The target is the bacterial Doc toxin (death on curing protein), with the sequence: MIVRIAAKAERDLEAIGDRIAVDNPARALGFVSELRDKCFGLADFPERFPLVPRYEAHGVRHRVHGSYLIFYRVQPEIVFHVLHGATDYADVRFAS

The starting antibody Fv, with its heavy (H:) and light (L:) chains each numbered sequentially, is: VH: QVQLQESGPGLVKPSETLSLTCTVSGFPISDEEWHWVRQAPGKGLEWLGVIVDEEHKKYNTPFTSRLTISVDTSKNQFSLKLSSVTAADTAVYYCARALGSSVGHWGQGTLVTVSS VL: EIVLTQSPDFQSVTPKEKVTITCRASQSVYQRLHWYQQKPDQSPKLLIKHVKYSASGIPSRFSGSGSGTDFTLTINSLEAEDAATYYCQQSLGGLLTFGQGTKLEIK

This is the structural model for those sequences.
Amino acid sequence: MIVRIAAKAERDLEAIGDRIAVDNPARALGFVSELRDKCFGLADFPERFPLVPRYEAHGVRHRVHGSYLIFYRVQPEIVFHVLHGATDYADVRFAS
Amino acid sequence: QVQLQESGPGLVKPSETLSLTCTVSGFPISDEEWHWVRQAPGKGLEWLGVIVDEEHKKYNTPFTSRLTISVDTSKNQFSLKLSSVTAADTAVYYCARALGSSVGHWGQGTLVTVSS
Amino acid sequence: EIVLTQSPDFQSVTPKEKVTITCRASQSVYQRLHWYQQKPDQSPKLLIKHVKYSASGIPSRFSGSGSGTDFTLTINSLEAEDAATYYCQQSLGGLLTFGQGTKLEIK
Repeated sequence: MIVRIAAKAERDLEAIGDRIAVDNPARALGFVSELRDKCFGLADFPERFPLVPRYEAHGVRHRVHGSYLIFYRVQPEIVFHVLHGATDYADVRFAS
Repeated sequence: QVQLQESGPGLVKPSETLSLTCTVSGFPISDEEWHWVRQAPGKGLEWLGVIVDEEHKKYNTPFTSRLTISVDTSKNQFSLKLSSVTAADTAVYYCARALGSSVGHWGQGTLVTVSS
Repeated sequence: EIVLTQSPDFQSVTPKEKVTITCRASQSVYQRLHWYQQKPDQSPKLLIKHVKYSASGIPSRFSGSGSGTDFTLTINSLEAEDAATYYCQQSLGGLLTFGQGTKLEIK
């Protein structure tokens, strides 16, 4: 299967990289590369990561990497957000 | 710094079971893709299989009847058993770690010879 | 089964030249195509992942391109340490296959 990374997830990745690059440019490149790899890796066994509580009916799942959560759904497989785990995602729109 | 080290007997008799263990240090085994790949002397790379956990495994088609890959998270190890070996199974065996199915960390490899 | 066919099998090249190695898949593998370098008596080393993204620490002279069934590894200004065997690898469906390899030697 093909994993698509939505425009808003690409913006999330850029923002994460920019934030880290303030203090450590080399780490920023490496960390964003790791996040992107885990996004593409969702093509393999895509239902192995848990559904997000309260969003199960929407098919929203998340994969953890460090302090970040990669939010995606299957069918079609799309990554639509990458957010810090401390973010209150109850207010985040997963479908737009 | 992730390190992978293959261990096991270097010589196995025909018709017996080849058994190898990969010990992983510097990184916990969970949430990653752990592979076995082999290379016969003078030949190319041949993928054997992948394990994420005991519920998520895939084997290369020619090996599905002979190959078992297992993980022991308490020892931070994963293992390979290949039954009914022949001289054709003589190879360097690599354990490896992948992220997104690109294989970024490789063990040193261990030669296993199948011979009478 | 997805078969990867590399071209050429062997190439002898002059330092500082541009080298192109191709990998053709028997069916579309989309962006799930990766490149490795292996020197004698060493483990493979990941060079390029997902068609075009360099692995950590890989010199900028290595680049990848292509899509679908046709992929290319380019070494732009070959150096002596680039003498090695190069493999492409696909990962569609979580099932991996490797190309047969391309051996590069330096004249």

Every structure and binding effect described here is a computational prediction, not a measurement.

In the first round, the L:G93L variant is predicted to engage the target less strongly than the running best, which is the starting design. The glycine, in CDR-L3, only grazes target D44, and with leucine there the complex cannot be modelled with confidence. There may be no room for a side chain, or the loop may need a backbone conformation that glycine adopts more easily.

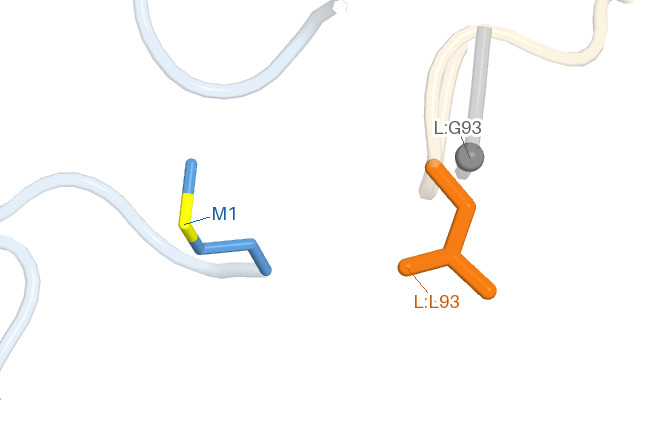
L:G93L near target M1, with the old side chain in gray, the new one in orange and the target in blue. These views use one predicted model apiece and draw its polar contacts as dashes; some don't hold up in repeat predictions, and the text doesn't count them.

The computed verdict on H:H56Y is reduced binding. This CDR-H2 histidine rests against target F45, and the tyrosine variant has no reliable placement on the target. Both side chains are aromatic, so a ring alone is apparently not enough.

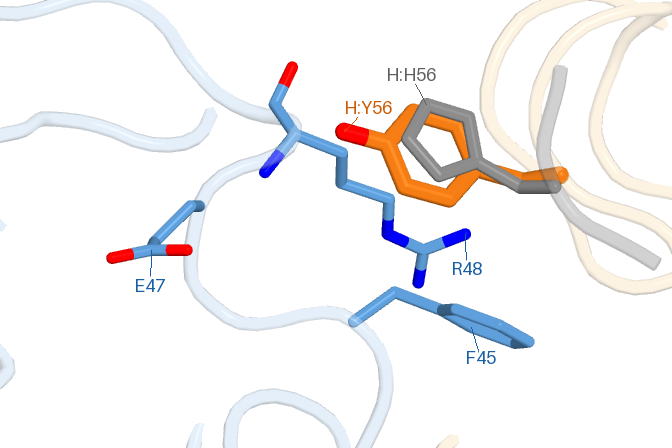
H:H56Y with target F45, E47 and R48.

For H:H56D, the short version is that weaker binding is expected. Aspartate might seem a partner for nearby target R48, but it replaces the ring lying against F45 with a small charged group that is costly to bury. That is only an inference, since the new arrangement is too uncertain to read.

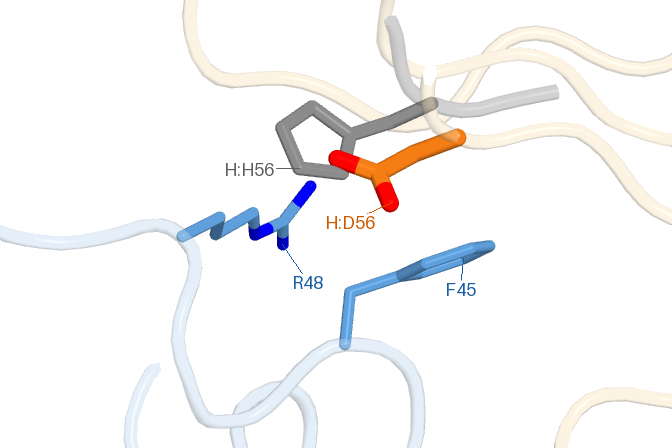
H:H56D with target F45 and R48.

Consider H:E32D, which leaves the predicted affinity about level with the running best. The CDR-H1 glutamate just brushes target K38, and the shorter aspartate makes no lasting contact. So marginal an interaction probably has little to lose, and the glutamate stays.

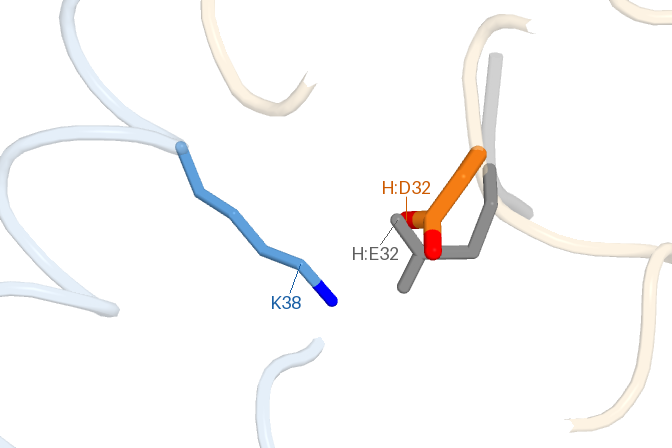
H:E32D with target K38.

In comparison to the running best, the binder carrying H:H56V shows a large loss of predicted affinity. Where histidine lay against target F45, valine gives no trustworthy complex to inspect. With tyrosine, aspartate and a small hydrophobe all falling short, the site seems to prefer histidine's particular combination of size, flatness and polarity.

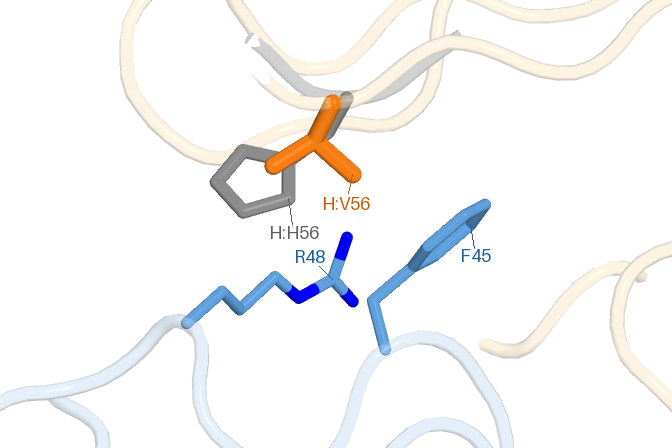
H:H56V with target F45 and R48.

The H:K57S variant is modelled as engaging the target about as strongly as the running best does. Lysine and serine alike only skim target F45, suggesting that this CDR-H2 side chain contributes little. Elsewhere H:D31 gains a backbone hydrogen bond to target R63, to no evident benefit, and the change is not kept.

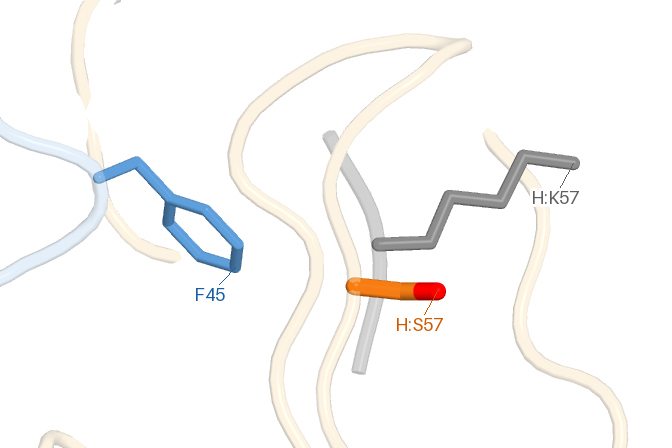
H:K57S with target F45.

The verdict on L:K49D is essentially unchanged predicted binding. This framework lysine hydrogen-bonds to S33 on the target's helix and lies against target D37, forming a salt bridge. Aspartate gives all that up and puts a negative charge beside D37, while H:L99 loses its packing against target K38. However, H:G100 gains a backbone-to-backbone hydrogen bond with D37, and L:R32 gains a hydrogen bond to the backbone of target M1. These may offset the losses, but the lysine is retained.

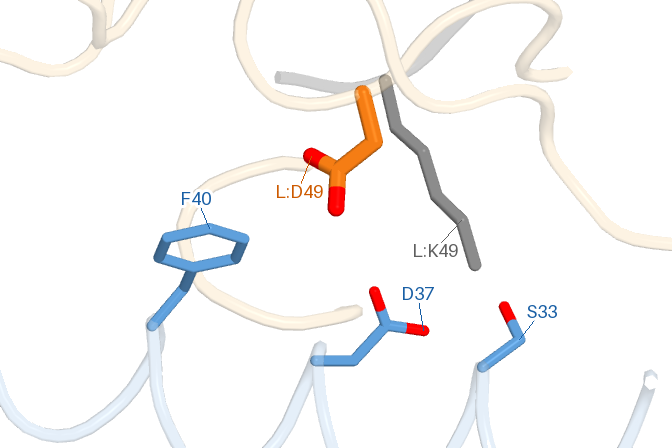
L:K49D with target S33, D37 and F40.

For L:S91M, in short, the prediction is much worse binding. The small CDR-L3 serine is in glancing contact with target D44, and the methionine variant finds no dependable binding mode. A long, nonpolar side chain could crowd the loop or sit poorly beside the acid, though the contacts cannot tell us which.

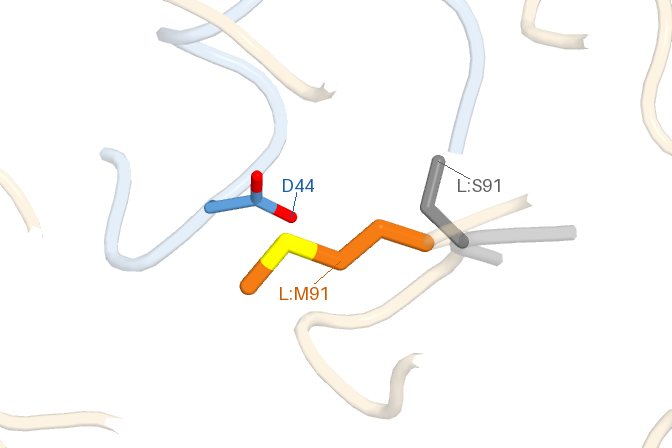
L:S91M with target D44.

Now consider L:L33F/L:L92F. Predicted affinity is raised greatly, and this variant becomes the running best. Position L:33, in CDR-L1, has no stable contact with the target as either residue. In CDR-L3, L:L92 grazes target M1, and phenylalanine extends that light touch to I2. Meanwhile L:H50 gains a hydrogen bond to target D37, H:E33 loses its salt bridge with target R48, and L:G94 loses its backbone hydrogen bond to target D44.

These modest shifts hardly explain so large a gain. The ring at L:92 may cover the target's hydrophobic N-terminus better, and the one at L:33 may reshape its loop from within, but the round does not separate them. Both are carried forward.

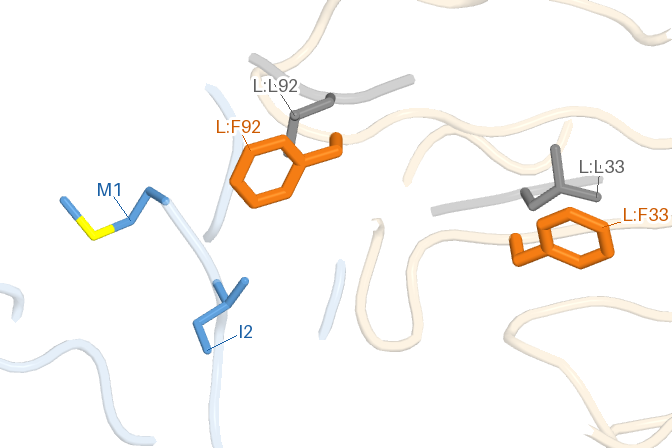
L:L33F/L:L92F with target M1 and I2.

Compared with this running best, the binder carrying L:R32K shows a steep loss of computed affinity. The CDR-L1 arginine lies against target A43 and forms a salt bridge with D44, whereas the lysine variant cannot be placed with any assurance. Positive charge alone is evidently insufficient, and the shape or hydrogen-bonding pattern of the side chain's tip may matter more.

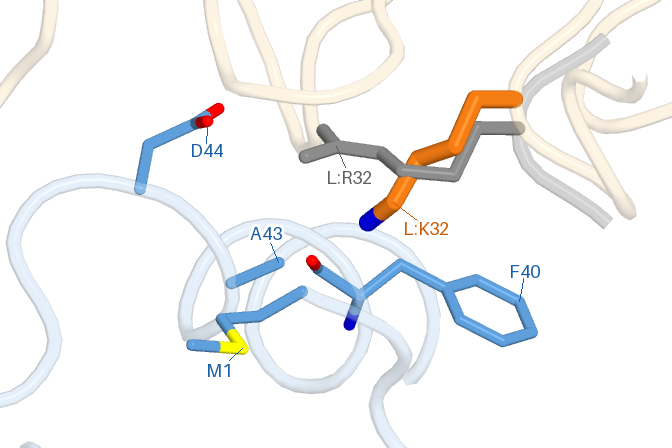
L:R32K with target M1, F40, A43 and D44.

The H:E33D variant is expected to hold the target less strongly than the running best does. Either acid at this CDR-H1 position sits close to the like charge of target D44. Aspartate adds a salt bridge with target R48, and H:E32 gains one with target K38, but H:D31 loses its bridge to target R63 and H:S101 its hydrogen bond to D44. The shorter side chain seems to shift the heavy chain's contacts in a way that costs more than it returns.

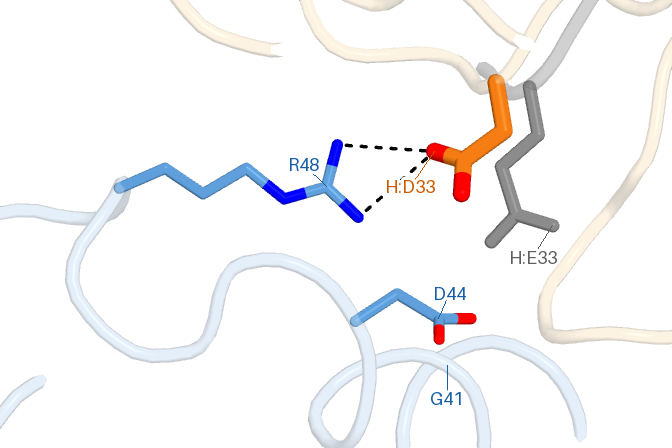
H:E33D with target G41, D44 and R48.

The modelled verdict on H:V52G/H:K58L is sharply reduced binding. In CDR-H2, H:V52 nestles against target F45 and R48, which glycine scarcely reaches. Leucine at H:58 keeps the contact that lysine makes with F45, and elsewhere the hydrogen bond from H:S101 to target D44 disappears. A gap left by the valine is a plausible cause, although neither change is tested alone.

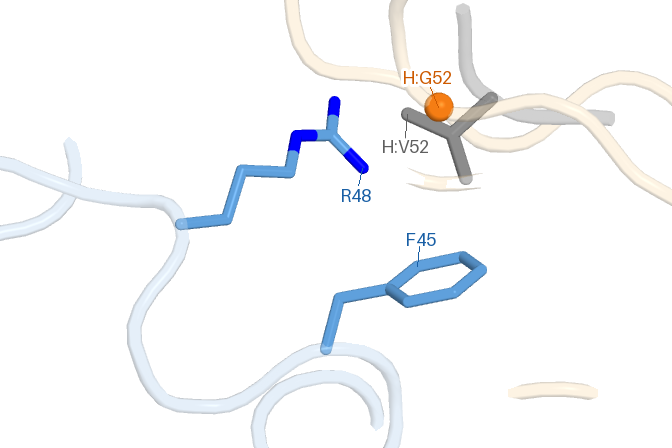
H:V52G with target F45 and R48.

The short version for H:K58F/L:R32L is far weaker predicted binding. The original residues supply packing from H:K58 onto target F45 and the contacts of L:R32 with target A43 and D44. No convincing complex emerges with the replacements. Both exchange a charged side chain for a hydrophobic one, and either or both could be responsible.

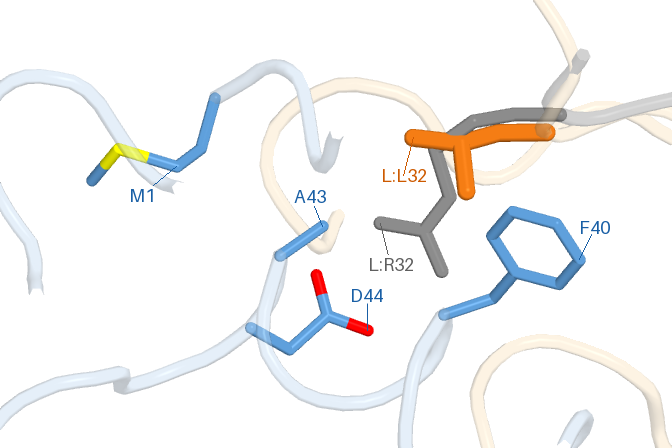
L:R32L with target M1, F40, A43 and D44.

Take L:R32W/L:F92L, for which predicted affinity is lowered relative to the running best. Tryptophan gives up the salt bridge with target D44 and spreads across target I2, V3, F40 and A43, while the return to leucine at L:92 withdraws the light contact with I2. The H:E33 bridge to target R48 and the L:G94 bond to D44 return, and the L:H50 bond to target D37 goes. This reverses the shifts seen with L:L33F/L:L92F and hints that L:F92 matters, but the tryptophan could also be the liability.

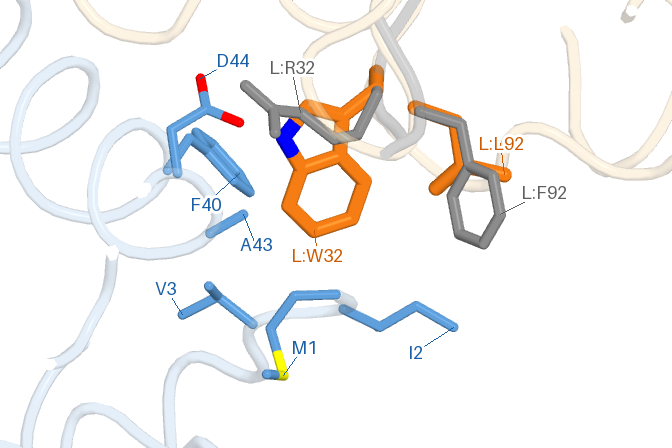
L:R32W/L:F92L with target M1, I2, V3, F40, A43 and D44.

Against the running best, the binder carrying L:Y30F shows a loss of modelled affinity. Both rings sit on target I2 from CDR-L1, so the contacts do not explain the difference. Only the hydroxyl is removed, and it may help through solvation or the conformation of the loop.

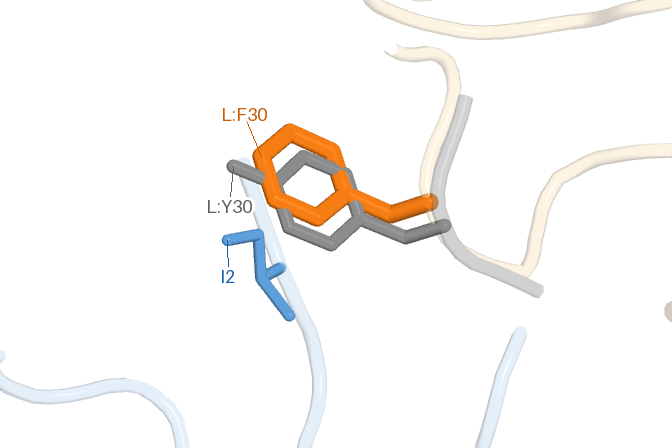
L:Y30F with target I2.

The H:L99K variant is predicted to engage the target more weakly than the running best does. This CDR-H3 leucine lies across target E34, D37 and K38. Lysine keeps only the contact with D37, and H:D31 comes away from target F49. Despite the nearby acids no salt bridge appears, which suggests that this surface is better served by packing along the carbon portions of its side chains than by an added charge.

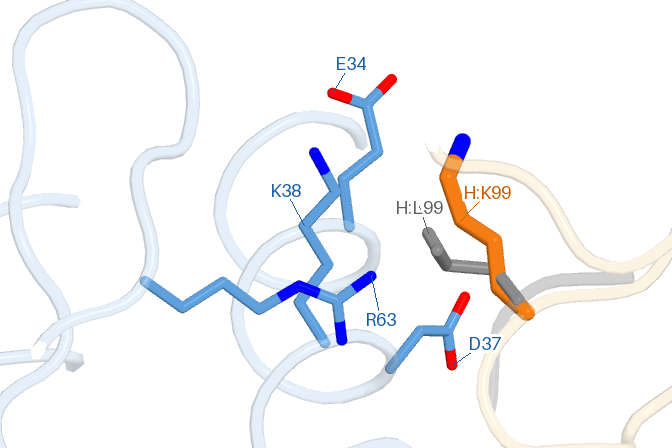
H:L99K with target E34, D37, K38 and R63.

The computed verdict on L:R32Q is improved binding, making this the running best. Glutamine surrenders the salt bridge with target D44 and only lightly touches target M1, I2 and A43. The heavy chain's contacts rearrange as well: H:E32 pairs with target K38, and H:E33 settles against D44 and bridges to target R48. In exchange, H:D31 loses target F49 and R63, and H:L99 loses target D37.

The arginine's salt bridge is therefore dispensable. Glutamine, like arginine and unlike lysine, ends in a flat hydrogen-bonding group, and its shorter reach may let the Fv seat more favorably.

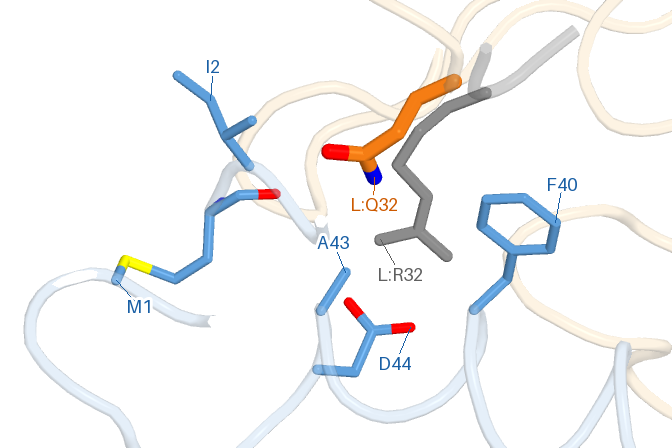
L:R32Q with target M1, I2, F40, A43 and D44.

For H:S101T, in brief, better binding is predicted, and the change is kept. In the running best this CDR-H3 serine skims F40 and G41 on the target's helix, and threonine reaches A43 and D44 too. The added methyl group probably fills a little space while preserving the hydroxyl, although all these contacts remain light.

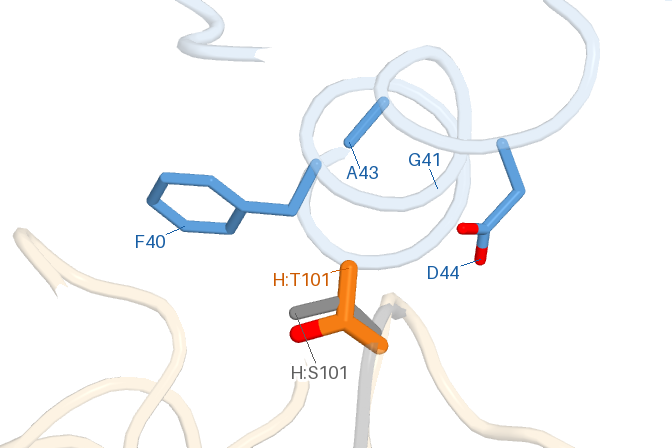
H:S101T with target F40, G41, A43 and D44.

The best design overall carries H:S101T/L:R32Q/L:L33F/L:L92F. It has a confidently modelled interface and is predicted to bind far better than the start. Its sequence is: VH: QVQLQESGPGLVKPSETLSLTCTVSGFPISDEEWHWVRQAPGKGLEWLGVIVDEEHKKYNTPFTSRLTISVDTSKNQFSLKLSSVTAADTAVYYCARALGTSVGHWGQGTLVTVSS VL: EIVLTQSPDFQSVTPKEKVTITCRASQSVYQQFHWYQQKPDQSPKLLIKHVKYSASGIPSRFSGSGSGTDFTLTINSLEAEDAATYYCQQSFGGLLTFGQGTKLEIK

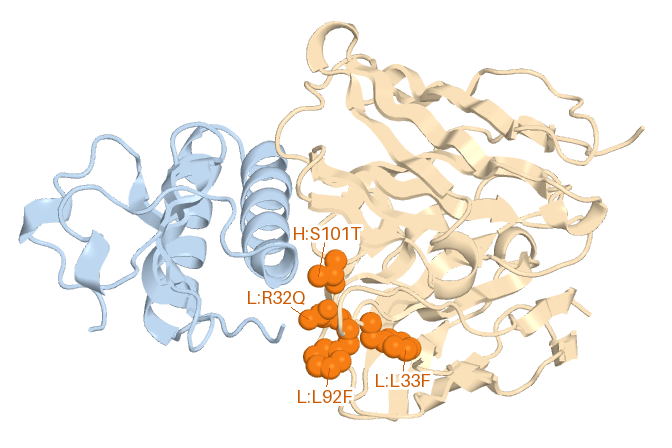
The whole final complex, with the target in pale blue, the binder in pale orange and the side chains that differ from the start as orange spheres.

At the target's N-terminus, the predictions favor aromatic packing alongside neutral hydrogen-bonding groups. In the final model L:Y30 and L:F92 both rest on target I2, while L:Q32 and L:Q31 bond to the backbone of target M1 and V3, respectively. Tyrosine is preferred to phenylalanine at L:30, and glutamine to arginine or especially lysine at L:32. The phenylalanines at L:33 and L:92 are supported as a pair.

Along the target's helix, F40 is covered by L:Q31, L:H50 and L:Y53, target K38 pairs with H:E32, and target D37 pairs with L:K49, although that lysine can be exchanged for aspartate at little predicted cost in the starting design. Here the models prefer leucine to lysine at H:99 and threonine to serine at H:101. In the loop that follows, target F45 and R48 are held by H:V52 and H:H56, with H:K58 against F45 and H:E33 bridging to R48. The predictions favor leaving that group intact, particularly the histidine and the full length of the glutamate.

They argue against bulky side chains at L:91 and L:93, and against choosing a residue merely because it offers a salt bridge. On this target, the better predicted binding seems to come from side chains whose size and shape let both chains fit at once.